Near the end of a helix on this target sits a leucine, a greasy side chain with an asparagine right after it and a glutamate one turn before. A binder that settles here has to satisfy oily and polar neighbours at once. The target is a bacterial glycosyltransferase of family 25, and the sequence shown may be only one domain of it. The binder is a nanobody, a single antibody domain that reaches its target mainly through three loops, CDR1, CDR2 and CDR3. Nothing here was tested at the bench: structures, contacts and rankings are all computed.

Target sequence: MEKVKVFIINLERSEDRKKIMQEQIQKLFTYNPNLKNQLEFKFFKAIDGSKNEHLQFKSHFPWWCQLVLGRELSDSEKSCFASHYSLWKKCQELNNPIIILEDDVIFSDEFLNNSNIIEKLLNSNYEYIRFYYLFDKRIHHLNNNFYISYENTGGTQGYFIHPNAAKKFIKKAKYWFKPVDDYMDMYYYNKIQNIIYKPFLLDLSHMETTITQRKKKLNIPSKIIREVARFYFSTLRFIFTKKYH

Starting nanobody: QVQLQESGGGLVQAGGSLTLSCAVSGLTFRHITMGWFRQAPGKEREFVAAILRYLGSTYYTDSVKGRFTISRDNAKNTVFLQMNSLKPEDTAVYYCAAVGGVPIDEIGTAKPYAYWGQGTQVTVSS

This is the structural model for those sequences.
């Protein structure tokens, strides 16, 4: 029996967050002891934008991002994308489902008290399952605890991912022209269904964004290109949503 | 090409034991859930046992609990059914079956299983 690997994205200099997550893991194993035999937690060294480690991925930074998005991604956004992208590749290398967590989450009562939670995730037909989202949007019930979203729900706090979904995320992430959570909401582009587990498996204790967006004034041709891109993606969303509705 | 090949069937006296094997090819074995079903003459195919992918949790129909044991060897791409304390009512053709993900409440039904072996006869004499 192989344990499911759980990767926690953690900056090396963020020892306080690491210690808090270690306490959360101990609490989880105390409340849900079956998970001790099912989960293997590993801290994954986050790509550190303050140390320019994101520049290892500069082949993924499109020069045209400012034309399409109306701004460039911040170093923090690039680094966050790089950390998740690296774990999608790790998922492919392992050729097994994994769980990816950020280092500022709390395990919810549903996670603490459901002795069958990992079996339910593993034996679903879903290959990408969100444990949390930021923006309260319309979702549609599928079966049991699983819902589907056709909206931009935001957030990358925690999710279950199968190698096949990781492959599809990697395939469409040649160029990083959106923040990673926005990209992962683009089911109409990357072809990965946005499945949500309810009740949420994670809570947030304190949520403060540190991502700084830089705006650049657009000239008329840049604004036109961005509106064409928005129309293209809106058309893809409409077509894909009708297929699944 | 996906193939499921059962072996180990035969004739045995009541109270005896048999071990069935099912060798799997054409699939990544660690990603699949395996099940055993059986069909007696004139009856519908019924669930016997299943072993889930990854964590290997096992499920049994009530009539075989405590007598049958399902197991898997991922290195050999093989699932086994150890049948002890056999009874005449265990007489049937035994089929192995494979599926990817299956909800826990559907494990005991035939419909979700996508791949099937040809079957092996087990006959238990009184």

Residues are numbered sequentially along each chain. The leucine is Leu122 of the target, and the glutamate is Glu119. In the modelled starting complex, CDR2 of the binder covers this patch. Its Leu55 lies against target residues Met1, Gln38, Glu119 and Leu122, its Tyr54 rests on Pro97 and Leu122, its Arg53 hydrogen-bonds to the backbone of Leu122 and Ser124, and its Ser57 hydrogen-bonds to Glu119. Leu52, also in CDR2, contacts Asn123. From CDR1, Arg30 and His31 meet Asn95, and in CDR3 the backbone of Val102 pairs with that of Asn123. This nanobody is the first template.

The first design carries L55M, at the CDR2 leucine that touches Met1, Gln38, Glu119 and Leu122. Methionine is also hydrophobic, but longer and unbranched. The design ranks far lower, and the template stays. The model finds no dependable placement for the variant, so there are no new contacts to compare. Since greasiness is kept, the shape of the side chain may be what matters.

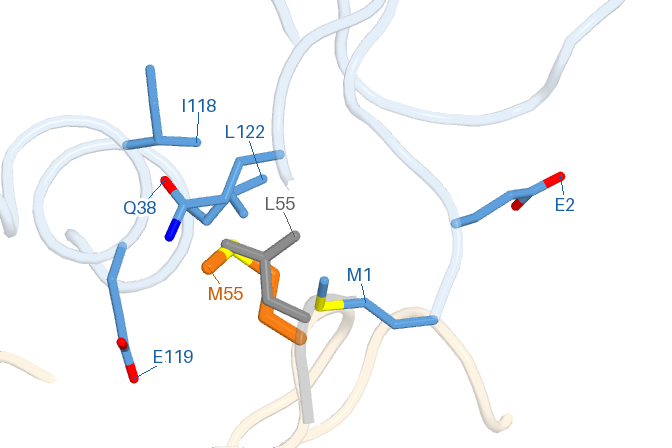
The L55M mutation, with the old side chain in gray, the new one in orange and target residues, including Met1, Gln38, Glu119 and Leu122, in blue. Only one of the repeated predictions is pictured each time, with dashes for its possible hydrogen bonds; only those that persist from model to model count as bonds in the text.

The next design joins two mutations, R30M/L52Q. Arg30 in CDR1 lies along Asn95 of the target, and Leu52 in CDR2 contacts Asn123. One change removes a positive charge; the other swaps a greasy side chain for a polar one. The design ranks lower than the template, which is kept. Again the model commits to no particular pose, and because the mutations arrive together, the drop cannot be assigned to either.

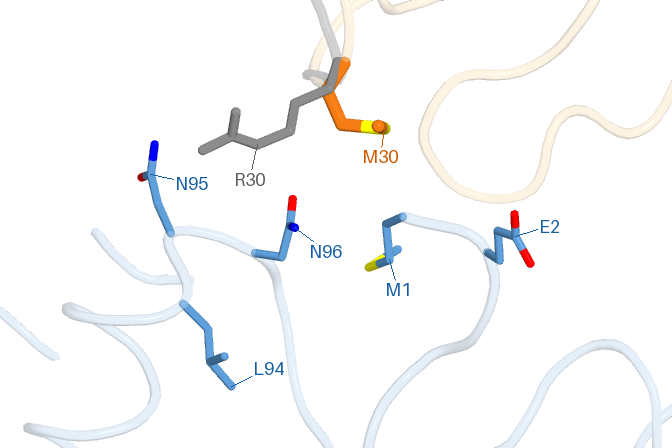
The R30M mutation near target residues Asn95 and Asn96.

G101L turns to CDR3, where Gly101 makes only slight contact with Asn123, Ser124 and Asn125 of the target. Leucine puts a bulky side chain where there was none. This design ranks far lower, and the template is unchanged. No reliable pose comes with it, but added bulk in a close-fitting spot is a plausible cause.

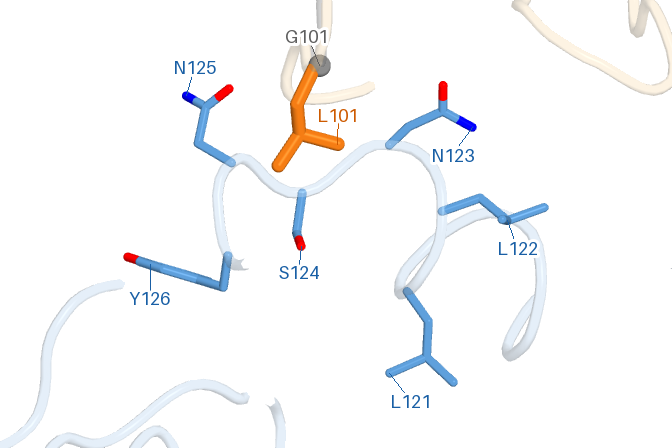
The G101L mutation, laid onto the template's pose, near target residues Asn123, Ser124 and Asn125.

R30Y returns to Arg30 and its contact with Asn95, this time alone. Tyrosine is large and can still hydrogen-bond, but it has an aromatic ring in place of the positive charge. The design ranks lower, so arginine stays. The variant's position is left uncertain by the model; the loss of arginine's charge and long, polar reach may be to blame.

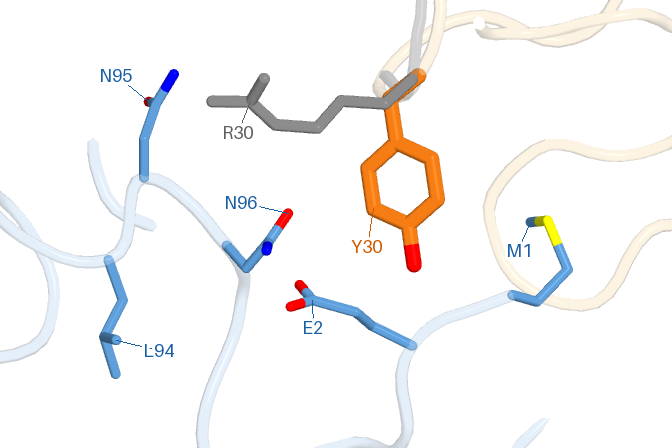
The R30Y mutation near target residues Asn95 and Asn96.

L52P changes only Leu52, the neighbour of Asn123. Proline is smaller than leucine and stiffens the backbone. It ranks lower than the template, which carries on as before. No trustworthy pose emerges, though proline's rigidity could plausibly disturb the loop that also holds Arg53, Tyr54 and Leu55.

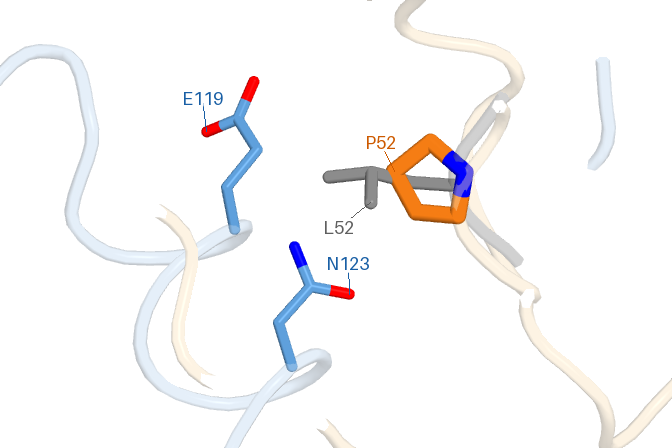
The L52P mutation near target residues Glu119 and Asn123.

L52V/L55I trims one CDR2 leucine and reshapes the other. Valine is shorter than leucine, while isoleucine has the same atoms branched closer to the backbone. Before the change, Leu52 contacts Asn123, and Leu55 contacts Met1, Gln38, Glu119 and Leu122. The pair ranks far lower, and both leucines remain in the template. The model offers no firm placement, and the two effects cannot be separated. Both replacements are hydrophobic, however, so greasiness alone does not seem to be enough.

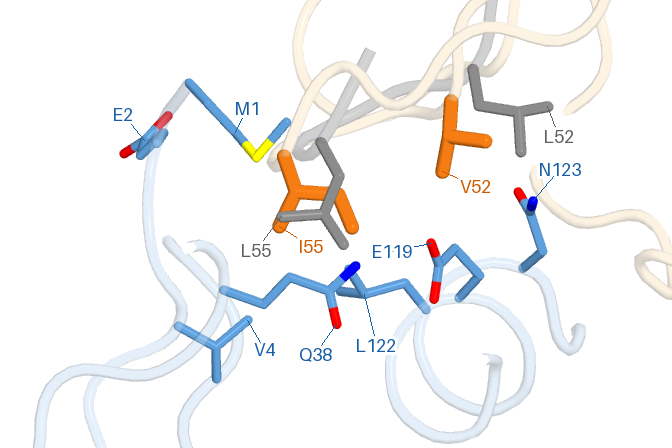
The L55I and L52V mutations near target residues Met1, Gln38, Glu119, Leu122 and Asn123.

G100D/I104L works in CDR3, at two residues with no steady target contact in the template. Glycine gives way to a negatively charged side chain, and isoleucine to its isomer leucine. The design ranks higher and becomes the new template, carrying both mutations. In its model, Leu104 lies against Asn116, Glu119 and Lys120 of the target, while Asp100 only grazes Asn125. The new contacts at Leu104 are the likelier source of the gain, but the mutations were never separated, so this remains a guess.

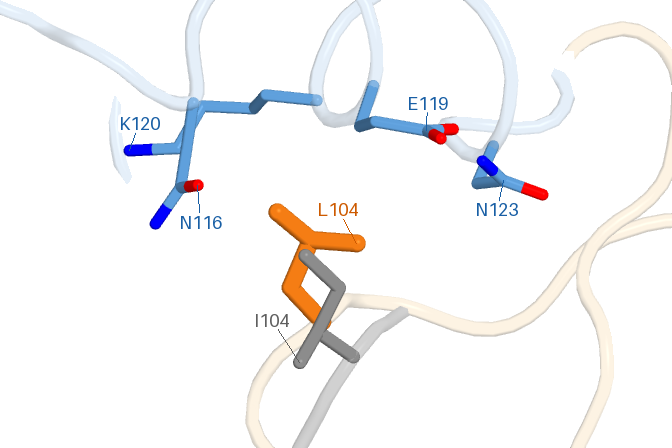
The I104L mutation near target residues Asn116, Glu119 and Lys120.

L52W/L104Y puts aromatic rings at two positions. In the current template Leu52 makes only light contact with Glu119 and Asn123, while Leu104 covers Asn116, Glu119 and Lys120. The design ranks far lower, so both leucines are kept. The predicted placement is too uncertain to interpret. Two larger side chains may crowd the interface, though either one could account for the fall.

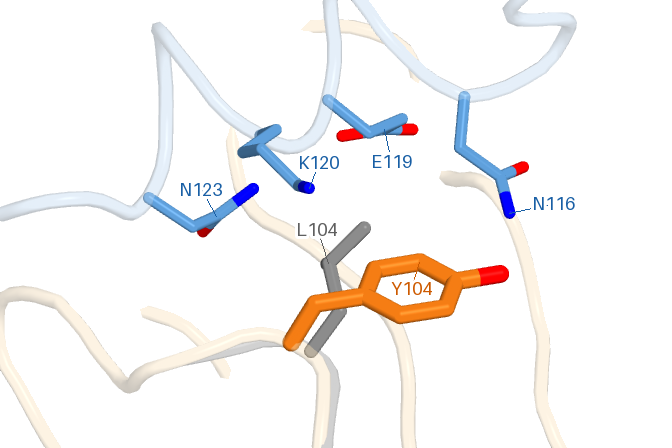
The L104Y mutation, laid onto the template's pose, near target residues Asn116, Glu119 and Lys120.

F29L replaces an aromatic CDR1 side chain that has no steady contact with the target. The design ranks higher, and Leu29 joins the template. Leu29 itself still meets nothing on the target; the one recorded gain is elsewhere, where Leu55 now also reaches Lys3. The contacts do not explain how residue 29 brings this about. An indirect effect, through the nanobody's own packing, is possible.

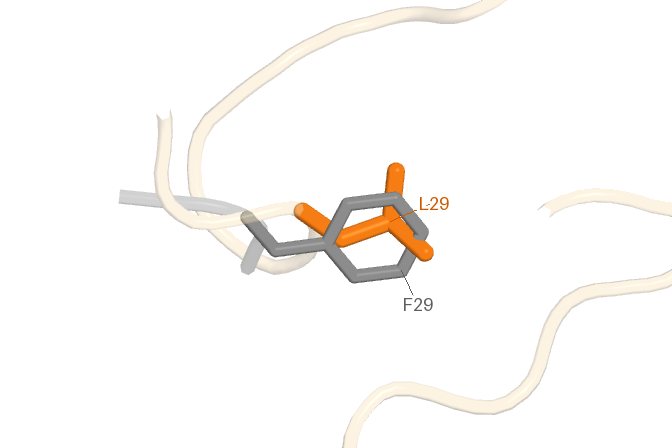
The F29L mutation, with no target residue close enough to be drawn.

P112R places a long, charged side chain late in CDR3, where Pro112 has no steady contact with the target. The design ranks about level with the template, so the proline stays. Arg112 makes no steady contact either, which fits the lack of any clear effect.

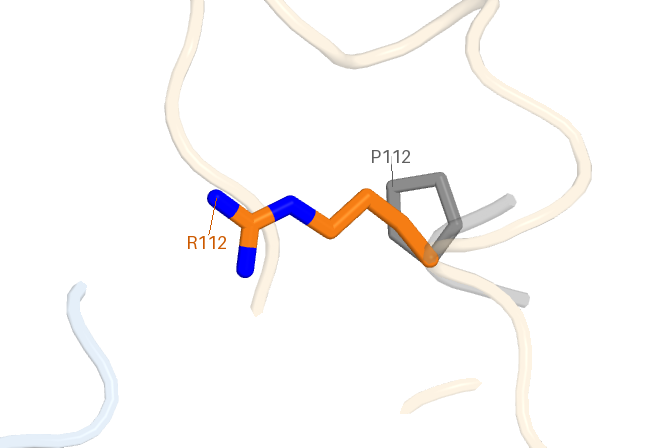
The P112R mutation, with no target residue close enough to be drawn.

L55H tests a polar aromatic ring at Leu55, which now touches Lys3, Gln38, Glu119 and Leu122. This design ranks far lower, leaving the template as it was. The model gives no settled pose for histidine, whose polarity probably suits the greasy side of this patch poorly.

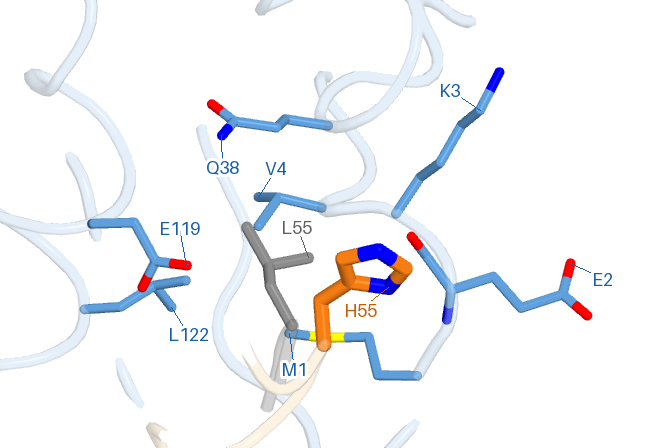
The L55H mutation, laid onto the template's pose, near target residues Lys3, Gln38, Glu119 and Leu122.

G101K gives Gly101 a long, positively charged side chain. In the template, this glycine's backbone hydrogen-bonds to Asn125. The design ranks far lower, and glycine is retained. Here the model does show contacts: Lys101 lies against Asn125 and forms a salt bridge with Glu127 of the target, but the backbone hydrogen bond is gone. Around it, Tyr54 trades a hydrogen bond to His162 for packing against it, Leu55 reaches Ile118, and Leu104 gains Asn123 but loses Asn116. A new salt bridge evidently does not guarantee a better ranking; the cost of fitting a side chain here may outweigh it.

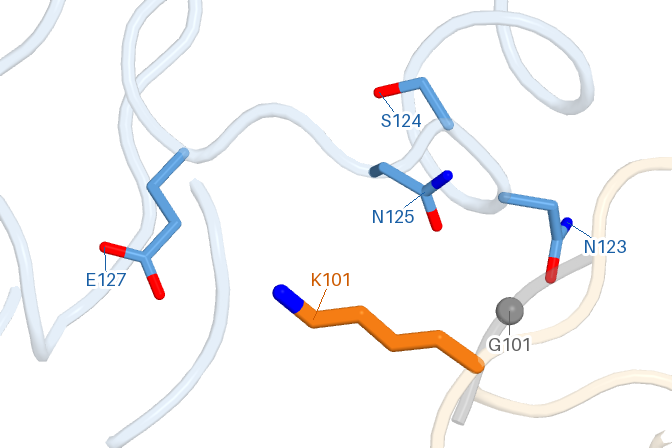
The G101K mutation near target residues Asn125 and Glu127.

H31K changes a CDR1 histidine that, in the current template, only skims Asn95 and Asn96. The design ranks higher, and Lys31 enters the template. Lys31 hydrogen-bonds to Asn95, while Tyr54 again exchanges its hydrogen bond to His162 for packing. Lysine's long, polar side chain probably suits the asparagine better than the histidine it replaces.

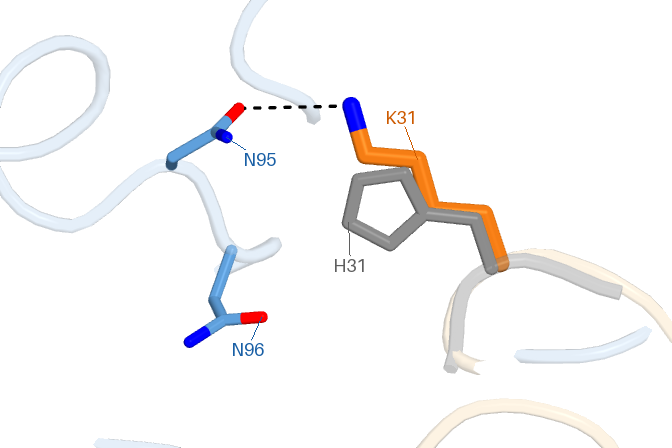
The H31K mutation near target residues Asn95 and Asn96.

L55G strips the side chain from Leu55, which by now contacts Met1, Lys3, Gln38, Glu119 and Leu122. The design ranks far lower, and the leucine stays. Gly55 keeps only faint contact with Met1, Glu2 and Leu122. Leu52 shifts onto Glu119, but Arg30 and Lys31 both lose hydrogen bonds to Asn95. Losing the hydrophobic side chain is the likely root of the fall.

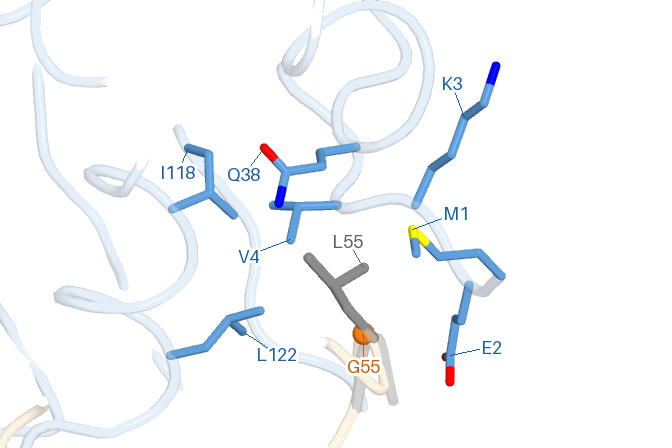
The L55G mutation near target residues Met1, Lys3, Gln38 and Leu122.

The best design is therefore the template that carries F29L, H31K, G100D and I104L, and it ranks far higher than the starting nanobody.

Final nanobody: QVQLQESGGGLVQAGGSLTLSCAVSGLTLRKITMGWFRQAPGKEREFVAAILRYLGSTYYTDSVKGRFTISRDNAKNTVFLQMNSLKPEDTAVYYCAAVDGVPLDEIGTAKPYAYWGQGTQVTVSS

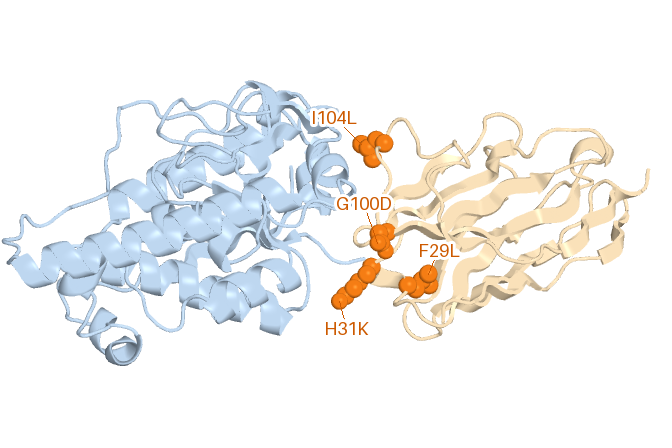
The whole final complex, with the target in pale blue, the binder in pale orange and the side chains that differ from the start as orange spheres.

For this target, the predictions favor a binder built around Leu55. Methionine, histidine and glycine each rank far lower there, as does isoleucine alongside L52V, so the site seems to want leucine's particular size and shape as well as its greasiness. Around it, Tyr54 covers Pro97, Leu122 and His162, while Arg53 and Ser57 hydrogen-bond to Leu122's backbone and to Glu119; these three were never varied, so their worth is untested. Position 101 favors glycine, since both a greasy and a charged side chain rank far lower. On the asparagines at 95 and 96, long, positively charged side chains look best: arginine at 30 and lysine at 31. Leucine at 104 adds useful-looking contact with Asn116, Glu119 and Lys120, though its benefit is not separated from that of Asp100. At 52, leucine is the safest choice, but only proline was tried there alone. Leucine at 29 also helps, for reasons the contacts do not show. What to avoid is reshaping Leu55, or filling the space at Gly101 for the sake of one extra contact.